# Substitutions in a minibinder against an Owenweeksia antitoxin

The target was the putative toxin-antitoxin system antitoxin component (TIGR02293 family) from Owenweeksia hongkongensis.

Target sequence: MNWEVKTKFVHLTANDVVMDNEKVSNSGTNYTYLGGTTQVNEPSEAYGTHSRIKLIRRGLPVQSLTIFLKESGLNRQELGHILQVSPRTMQRYDSNQMLPINVTEKLLMLNDLFEKANDVLGGDSKNISGWLHSTVPALGNQRPLDLLDTYQGFNEVMKVLGRIEWGIAS

Starting binder sequence: FFFSFIFSIMRRLKRRLKKNPGNKEARDKAREVLKEMEKAVKQAGIPPGDPDYKEYERYLKEIRKLLQ

Every structure and effect described here was predicted, and none was measured.

## 1. Candidate F2->I + R12->T

F2->I + R12->T was predicted to be strongly deleterious, so the starting design remained the incumbent. In the binder's first helix, F2 had rested on target L60 and P61, while R12 had formed salt bridges with target E71 and E115 and a hydrogen bond to N111. Threonine lacks arginine's reach and charge, a plausible cost, but the candidate could not be reliably placed on the target and neither substitution was isolated.

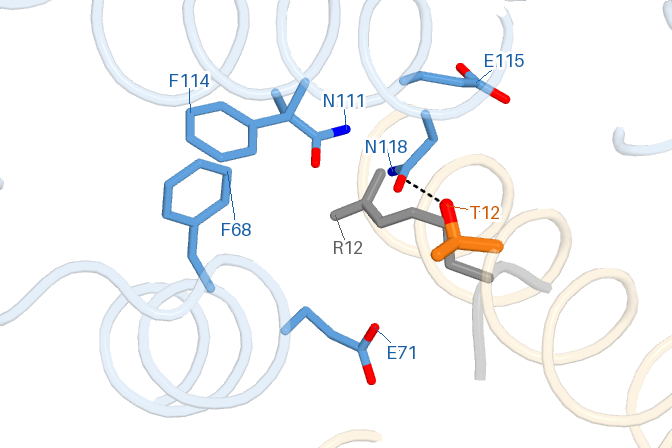
R12->T near target E71, N111 and E115, with the old side chain gray, the new one orange and target residues blue. Throughout, dashed lines are the polar contacts of just the one model drawn; some don't hold up in repeat predictions, and the text doesn't count them.

## 2. Candidate F3->L

Predicted binding was essentially unchanged by F3->L, which was not kept. Neither side chain at this first-helix position touched the target consistently, which probably explained the tolerance. The binder shifted, bringing its L13 against target E71 and losing the salt bridge from its E25 to target K126.

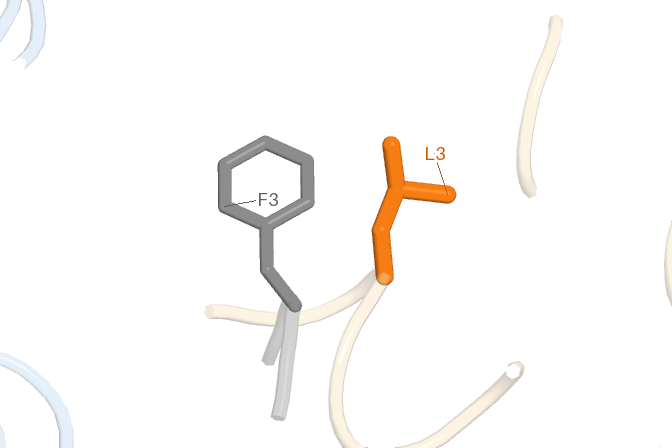
F3->L, with no target residue close enough to be drawn.

## 3. Candidate A44->M

A44->M was predicted to strengthen binding and became the incumbent. Alanine, in the binder's second helix, had only grazed target R58. Methionine lay against target R58, P61 and M98 and added a backbone hydrogen bond to R58. Its long, flexible, nonpolar side chain probably covered a surface that alanine could not reach. The pose also adjusted, bringing binder R15 to target N118 and G123.

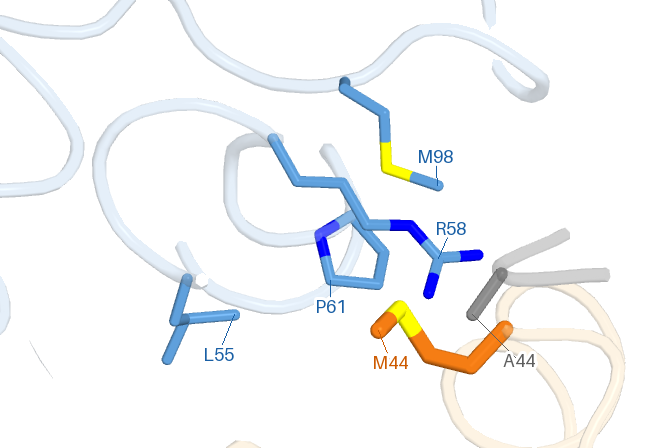
A44->M beside target R58, P61 and M98.

## 4. Candidate R12->F + K39->Q

With R12->F + K39->Q, predicted binding was sharply reduced, and the incumbent stood. Binder F12 touched only target N118, giving up arginine's bonds to E71, E115 and N111 and its packing against F114. In the second helix, Q39 met target Q63 just as lysine had. Position 12 was therefore the likelier cause, since a phenyl ring cannot pair with carboxylates as arginine does.

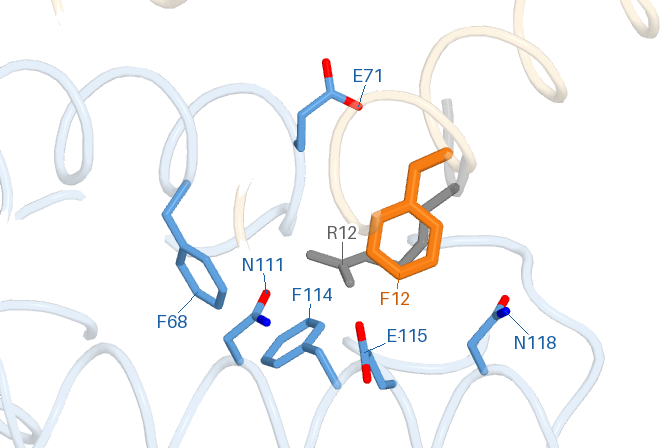
R12->F among target E71, F114, E115 and N118.

## 5. Candidate F7->Q + R12->W + R15->N

This triple substitution in the first helix was predicted to weaken binding greatly and was discarded. Binder W12 packed against target F68, E71 and F114, but the salt bridges were gone. N15 lost arginine's hydrogen bond to the target N118 backbone, and position 7 had no stable contact before or after. Aromatic bulk apparently did not make up for the polar bonds, though the changes could not be separated.

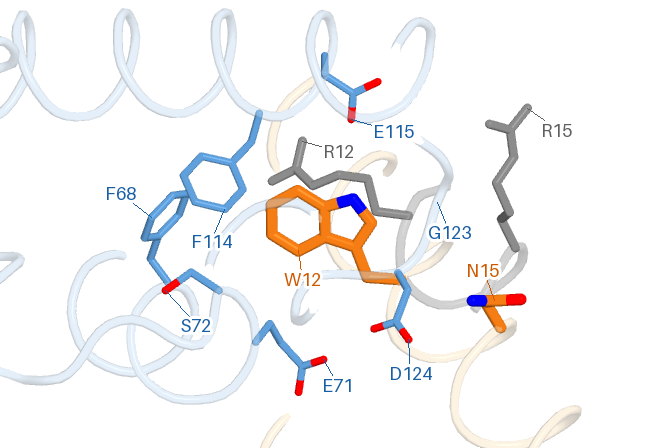
R12->W and R15->N near target F68, E71, F114 and G123.

## 6. Candidate R12->D + E36->Y

R12->D + E36->Y was predicted to be highly deleterious and was dropped. No dependable binding arrangement emerged. Aspartate put a negative charge where binder R12 had bridged target E71 and E115, so repulsion was a reasonable suspect. The bulky tyrosine could also have disturbed the second helix, where E36 had lain against target T66 and I67.

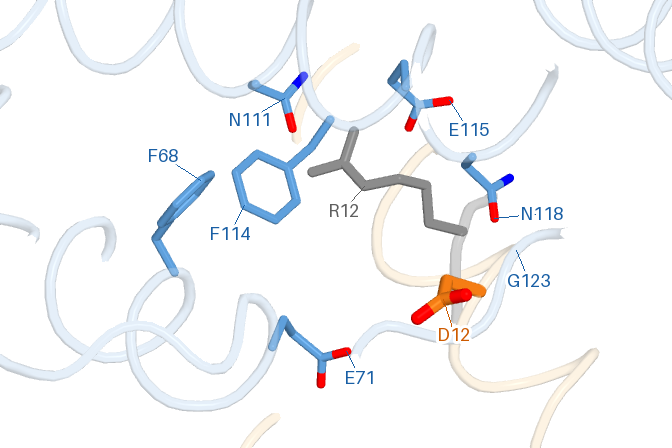
R12->D near target E71, N111 and E115.

## 7. Candidate R16->K + V33->I

Predicted binding was improved by R16->K + V33->I, and both were carried forward. Binder R16 had formed a salt bridge with target E71 and a hydrogen bond to the G123 backbone; lysine bonded to the E71 backbone instead. In the second helix, I33 kept valine's contacts with target K70 and E71, perhaps fitting their aliphatic portions more snugly. Binder R15 and K19 also gained hydrogen bonds to the target G122 backbone. Neither substitution could be credited alone.

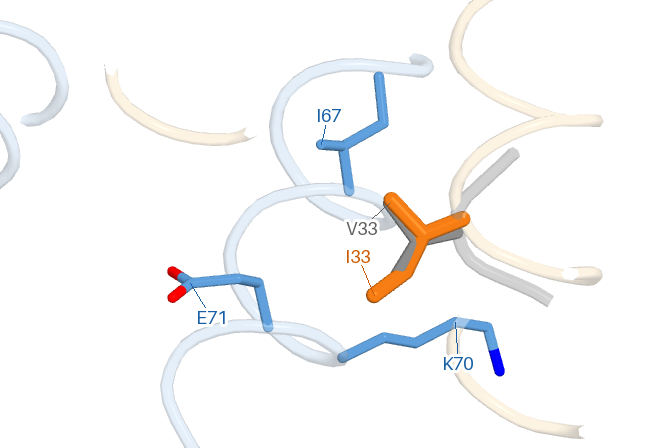
V33->I beside target I67, K70 and E71.

## 8. Candidate F2->M + F5->V

F2->M + F5->V was predicted to weaken binding severely and was rejected. Binder F5 had nestled among target L60, S64, L107, L108 and N111, whereas valine only skimmed L55, L108 and N111. M2 left target L60 and P61 for L55, and the pose moved. A small side chain at position 5 probably underfilled this leucine-rich patch, although position 2 may have shared the cost.

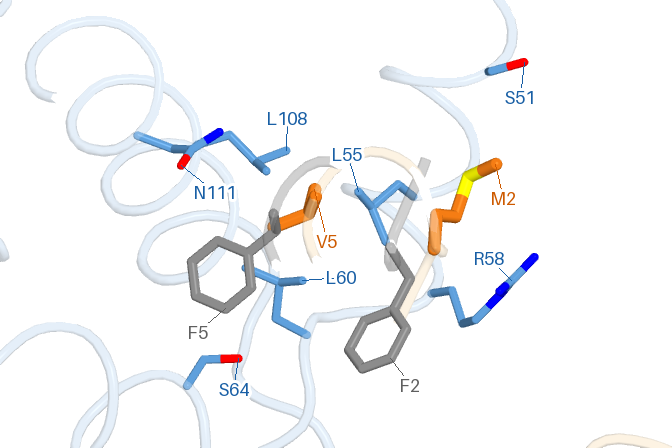
F5->V and F2->M near target L55, L60, L108 and N111.

## 9. Candidate F1->Y + R11->M + K29->Y

Predicted binding fell steeply with F1->Y + R11->M + K29->Y, leaving the incumbent in place. At the binder's N-terminus, tyrosine kept target R52 but lost S51 and L55. M11 forfeited arginine's salt bridge with target E115. In the second helix, Y29 added hydrogen bonds to target E71 and the K70 backbone. However, the binder shifted and its F5 came away from target L60, L107 and L108, a loss that may have outweighed the new bonds.

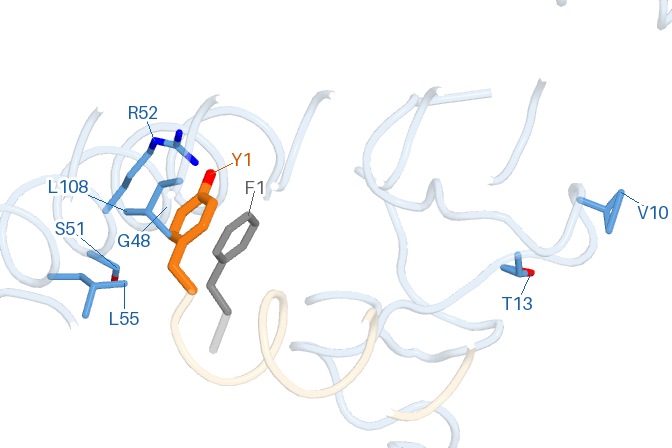
F1->Y near target S51, R52 and L55.

## 10. Candidate S8->E + K39->E + M44->E

Introducing these glutamates was predicted to be strongly deleterious, and none was retained. The candidate had no credible docked structure. Binder S8 had hydrogen-bonded to target N111, K39 had touched Q63, and M44 had covered R58 and P61. Negative charge near target E115 or against the nonpolar P61 could have been unfavorable, but the cause remained unresolved.

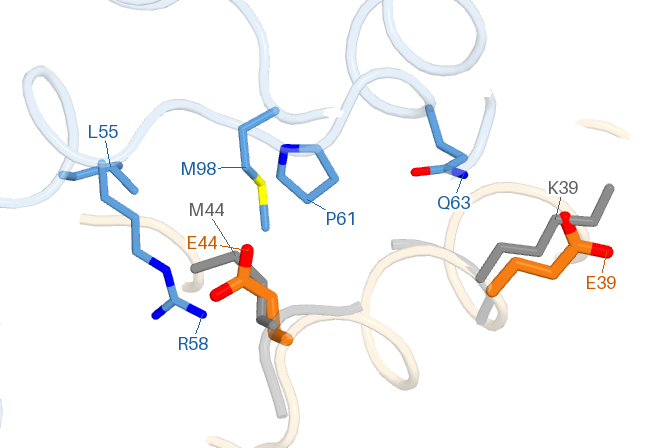
M44->E and K39->E, overlaid on the earlier design's pose, near target R58, P61 and Q63.

## 11. Candidate Q43->V

Q43->V was predicted to be neutral and was not adopted. Glutamine, in the binder's second helix, had touched target P61 and N96 and hydrogen-bonded to the N96 backbone. Valine packed against P61 and M98, and binder M44 regained contact with M98. Nonpolar packing seemed to offset the lost bond.

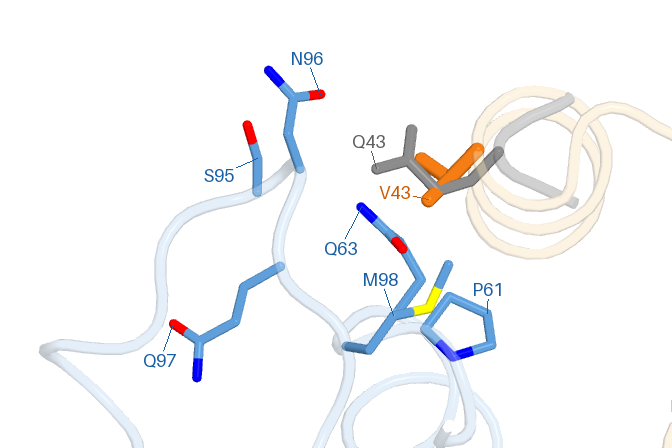
Q43->V near target P61, N96 and M98.

## 12. Candidate A40->Q

A40->Q alone was predicted to weaken binding greatly and was set aside. Alanine, in the second helix, had touched target P61. Glutamine also reached Q63 and I67 and hydrogen-bonded to S64, but the binder moved: its F1 left target S51 and R52, and its R15 lost the bond to G122. The larger side chain probably crowded a close approach, gaining local contacts at the expense of the overall fit.

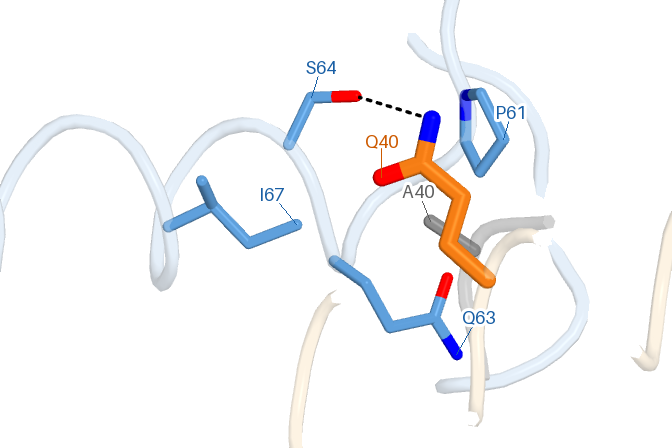
A40->Q among target P61, Q63, S64 and I67.

## 13. Candidate K19->N + M44->K

Predicted binding was much reduced by K19->N + M44->K, so the incumbent was retained. In the binder's first helix, the shorter N19 lost the hydrogen bond to the target G122 backbone. K44 kept target P61 but lost both the packing and the backbone bond with R58. Lysine resembles methionine in length, but its charge may have been unwelcome beside an arginine. Either substitution could have contributed.

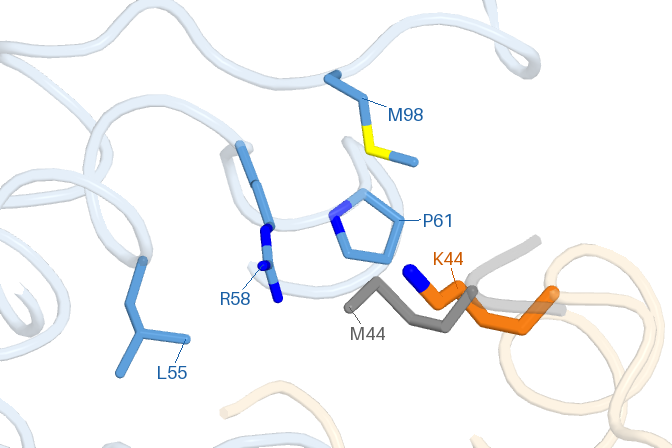
M44->K near target R58, P61 and M98.

## 14. Candidate F5->I + F7->M + A40->V

This combination was predicted to be highly deleterious and went no further. Binder I5 held target L60, L107 and N111 but lost S64 and L108, and M7 gave up phenylalanine's contact with target F9. V40 extended to target Q63 and I67, and the pose shifted with the same losses as for A40->Q. Underfilling at position 5 and crowding at position 40 were both plausible.

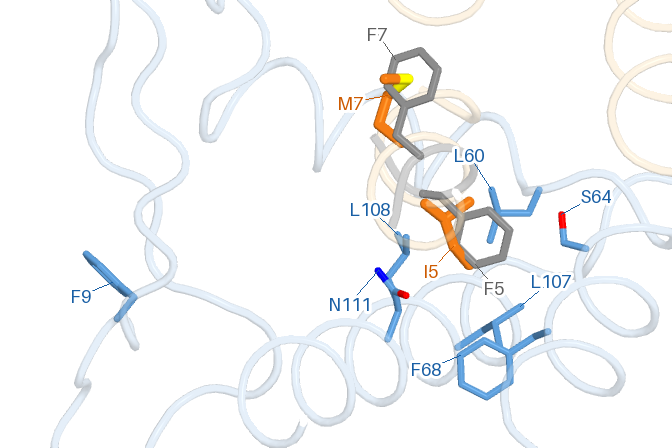
F5->I and F7->M near target F9, L60, L107 and L108.

## 15. Candidate F1->W + L13->A

F1->W + L13->A was predicted to weaken binding markedly and was not kept. Binder W1 retained target L55 but lost S51 and R52, and binder R15 lost its bond to target G122. L13, in the first helix, had no persistent target contact, and alanine only brushed target E71. Tryptophan may have fitted poorly, or leucine may have supported the binder's fold; the contacts did not settle this.

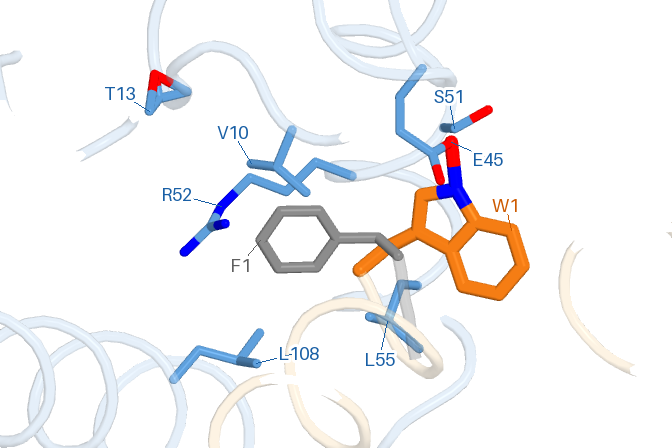
F1->W near target S51, R52 and L55.

## 16. Candidate F1->S + Q43->V + Y56->F

F1->S + Q43->V + Y56->F was predicted to be beneficial, and all three entered the incumbent. Binder S1 made only glancing contact with target S51 and L55, V43 packed against target P61 and N96, and position 56, in the third helix, still had no steady target contact. Binder K16 gained a salt bridge with target E71 and contact with S125, while M44 again reached target M98. Since Q43->V alone had been neutral, the gain probably required another of the substitutions, but the contacts did not show which.

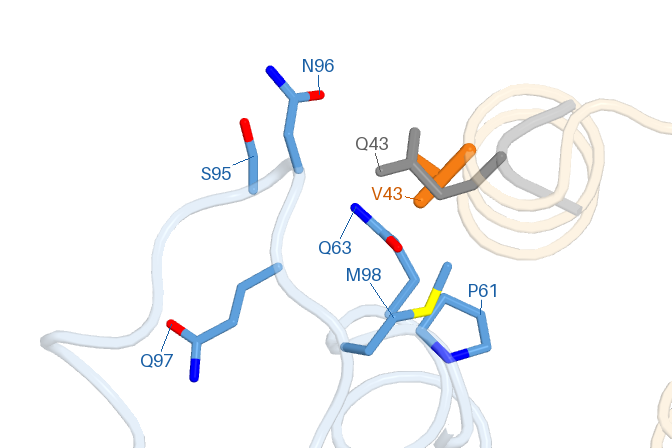
Q43->V beside target P61, N96 and M98.

## 17. Candidate D52->E

D52->E left predicted binding about the same, and the incumbent stood. The substitution preserved the charge at a third-helix position with no lasting target contact. The salt bridge between binder K16 and target E71 disappeared, suggesting that it contributed little.

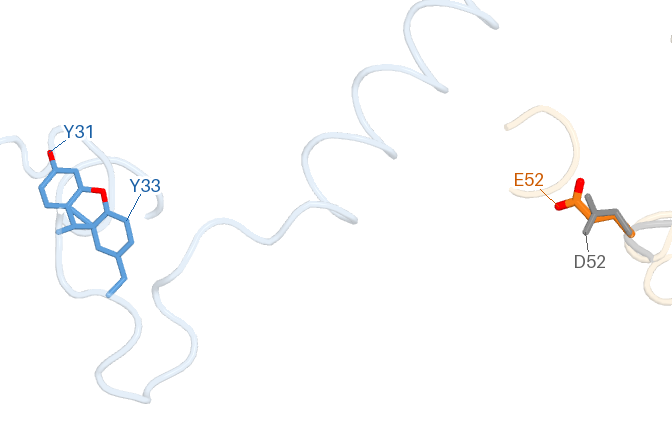
D52->E, with target Y31 and Y33.

## What the predictions favored

The best design was candidate 16, carrying F1->S + R16->K + V33->I + Q43->V + A44->M + Y56->F. Its predicted binding was greatly improved over the start, and its interface was modelled with confidence.

Final binder sequence: SFFSFIFSIMRRLKRKLKKNPGNKEARDKAREILKEMEKAVKVMGIPPGDPDYKEFERYLKEIRKLLQ

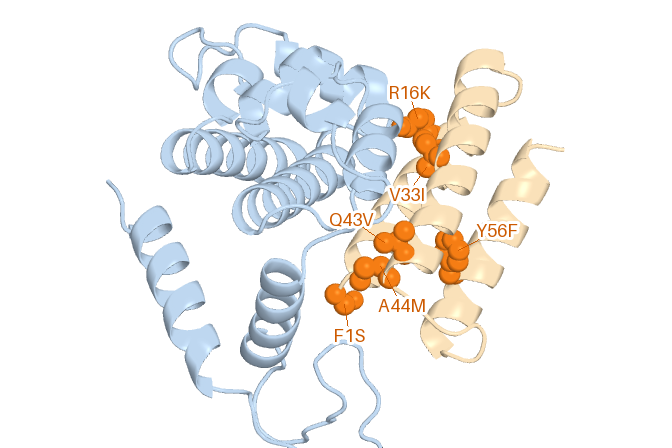
The final complex, with the target pale blue, the binder pale orange and the side chains that differ from the start as orange spheres.

On the binder's first helix, the predictions favored phenylalanine at position 5, against target L60, L107 and L108, and arginine at position 12, bridging target E71 and E115. Every candidate replacing either fared much worse, although each carried other substitutions too. Binder F2 and I9 added nonpolar packing, S8 bonded to target N111, and the long, basic R15 and K16 reached target backbone at N118 and E71.

On the second helix, the predictions favored a small alanine at position 40 and a long, uncharged methionine at position 44, over target R58, P61 and M98. Both preferences were supported by single substitutions. Binder I33 and M37 supplied nonpolar contact with the target stretch from I67 to E71, E32 paired with target K70, and position 43 accepted glutamine or valine.

The changes to avoid, by these predictions, were added bulk at binder position 40 and, less certainly, smaller side chains at 5, loss of arginine at 12, charge at 44, and tyrosine or tryptophan at 1. New local contacts tended not to help when they displaced the rest of the interface.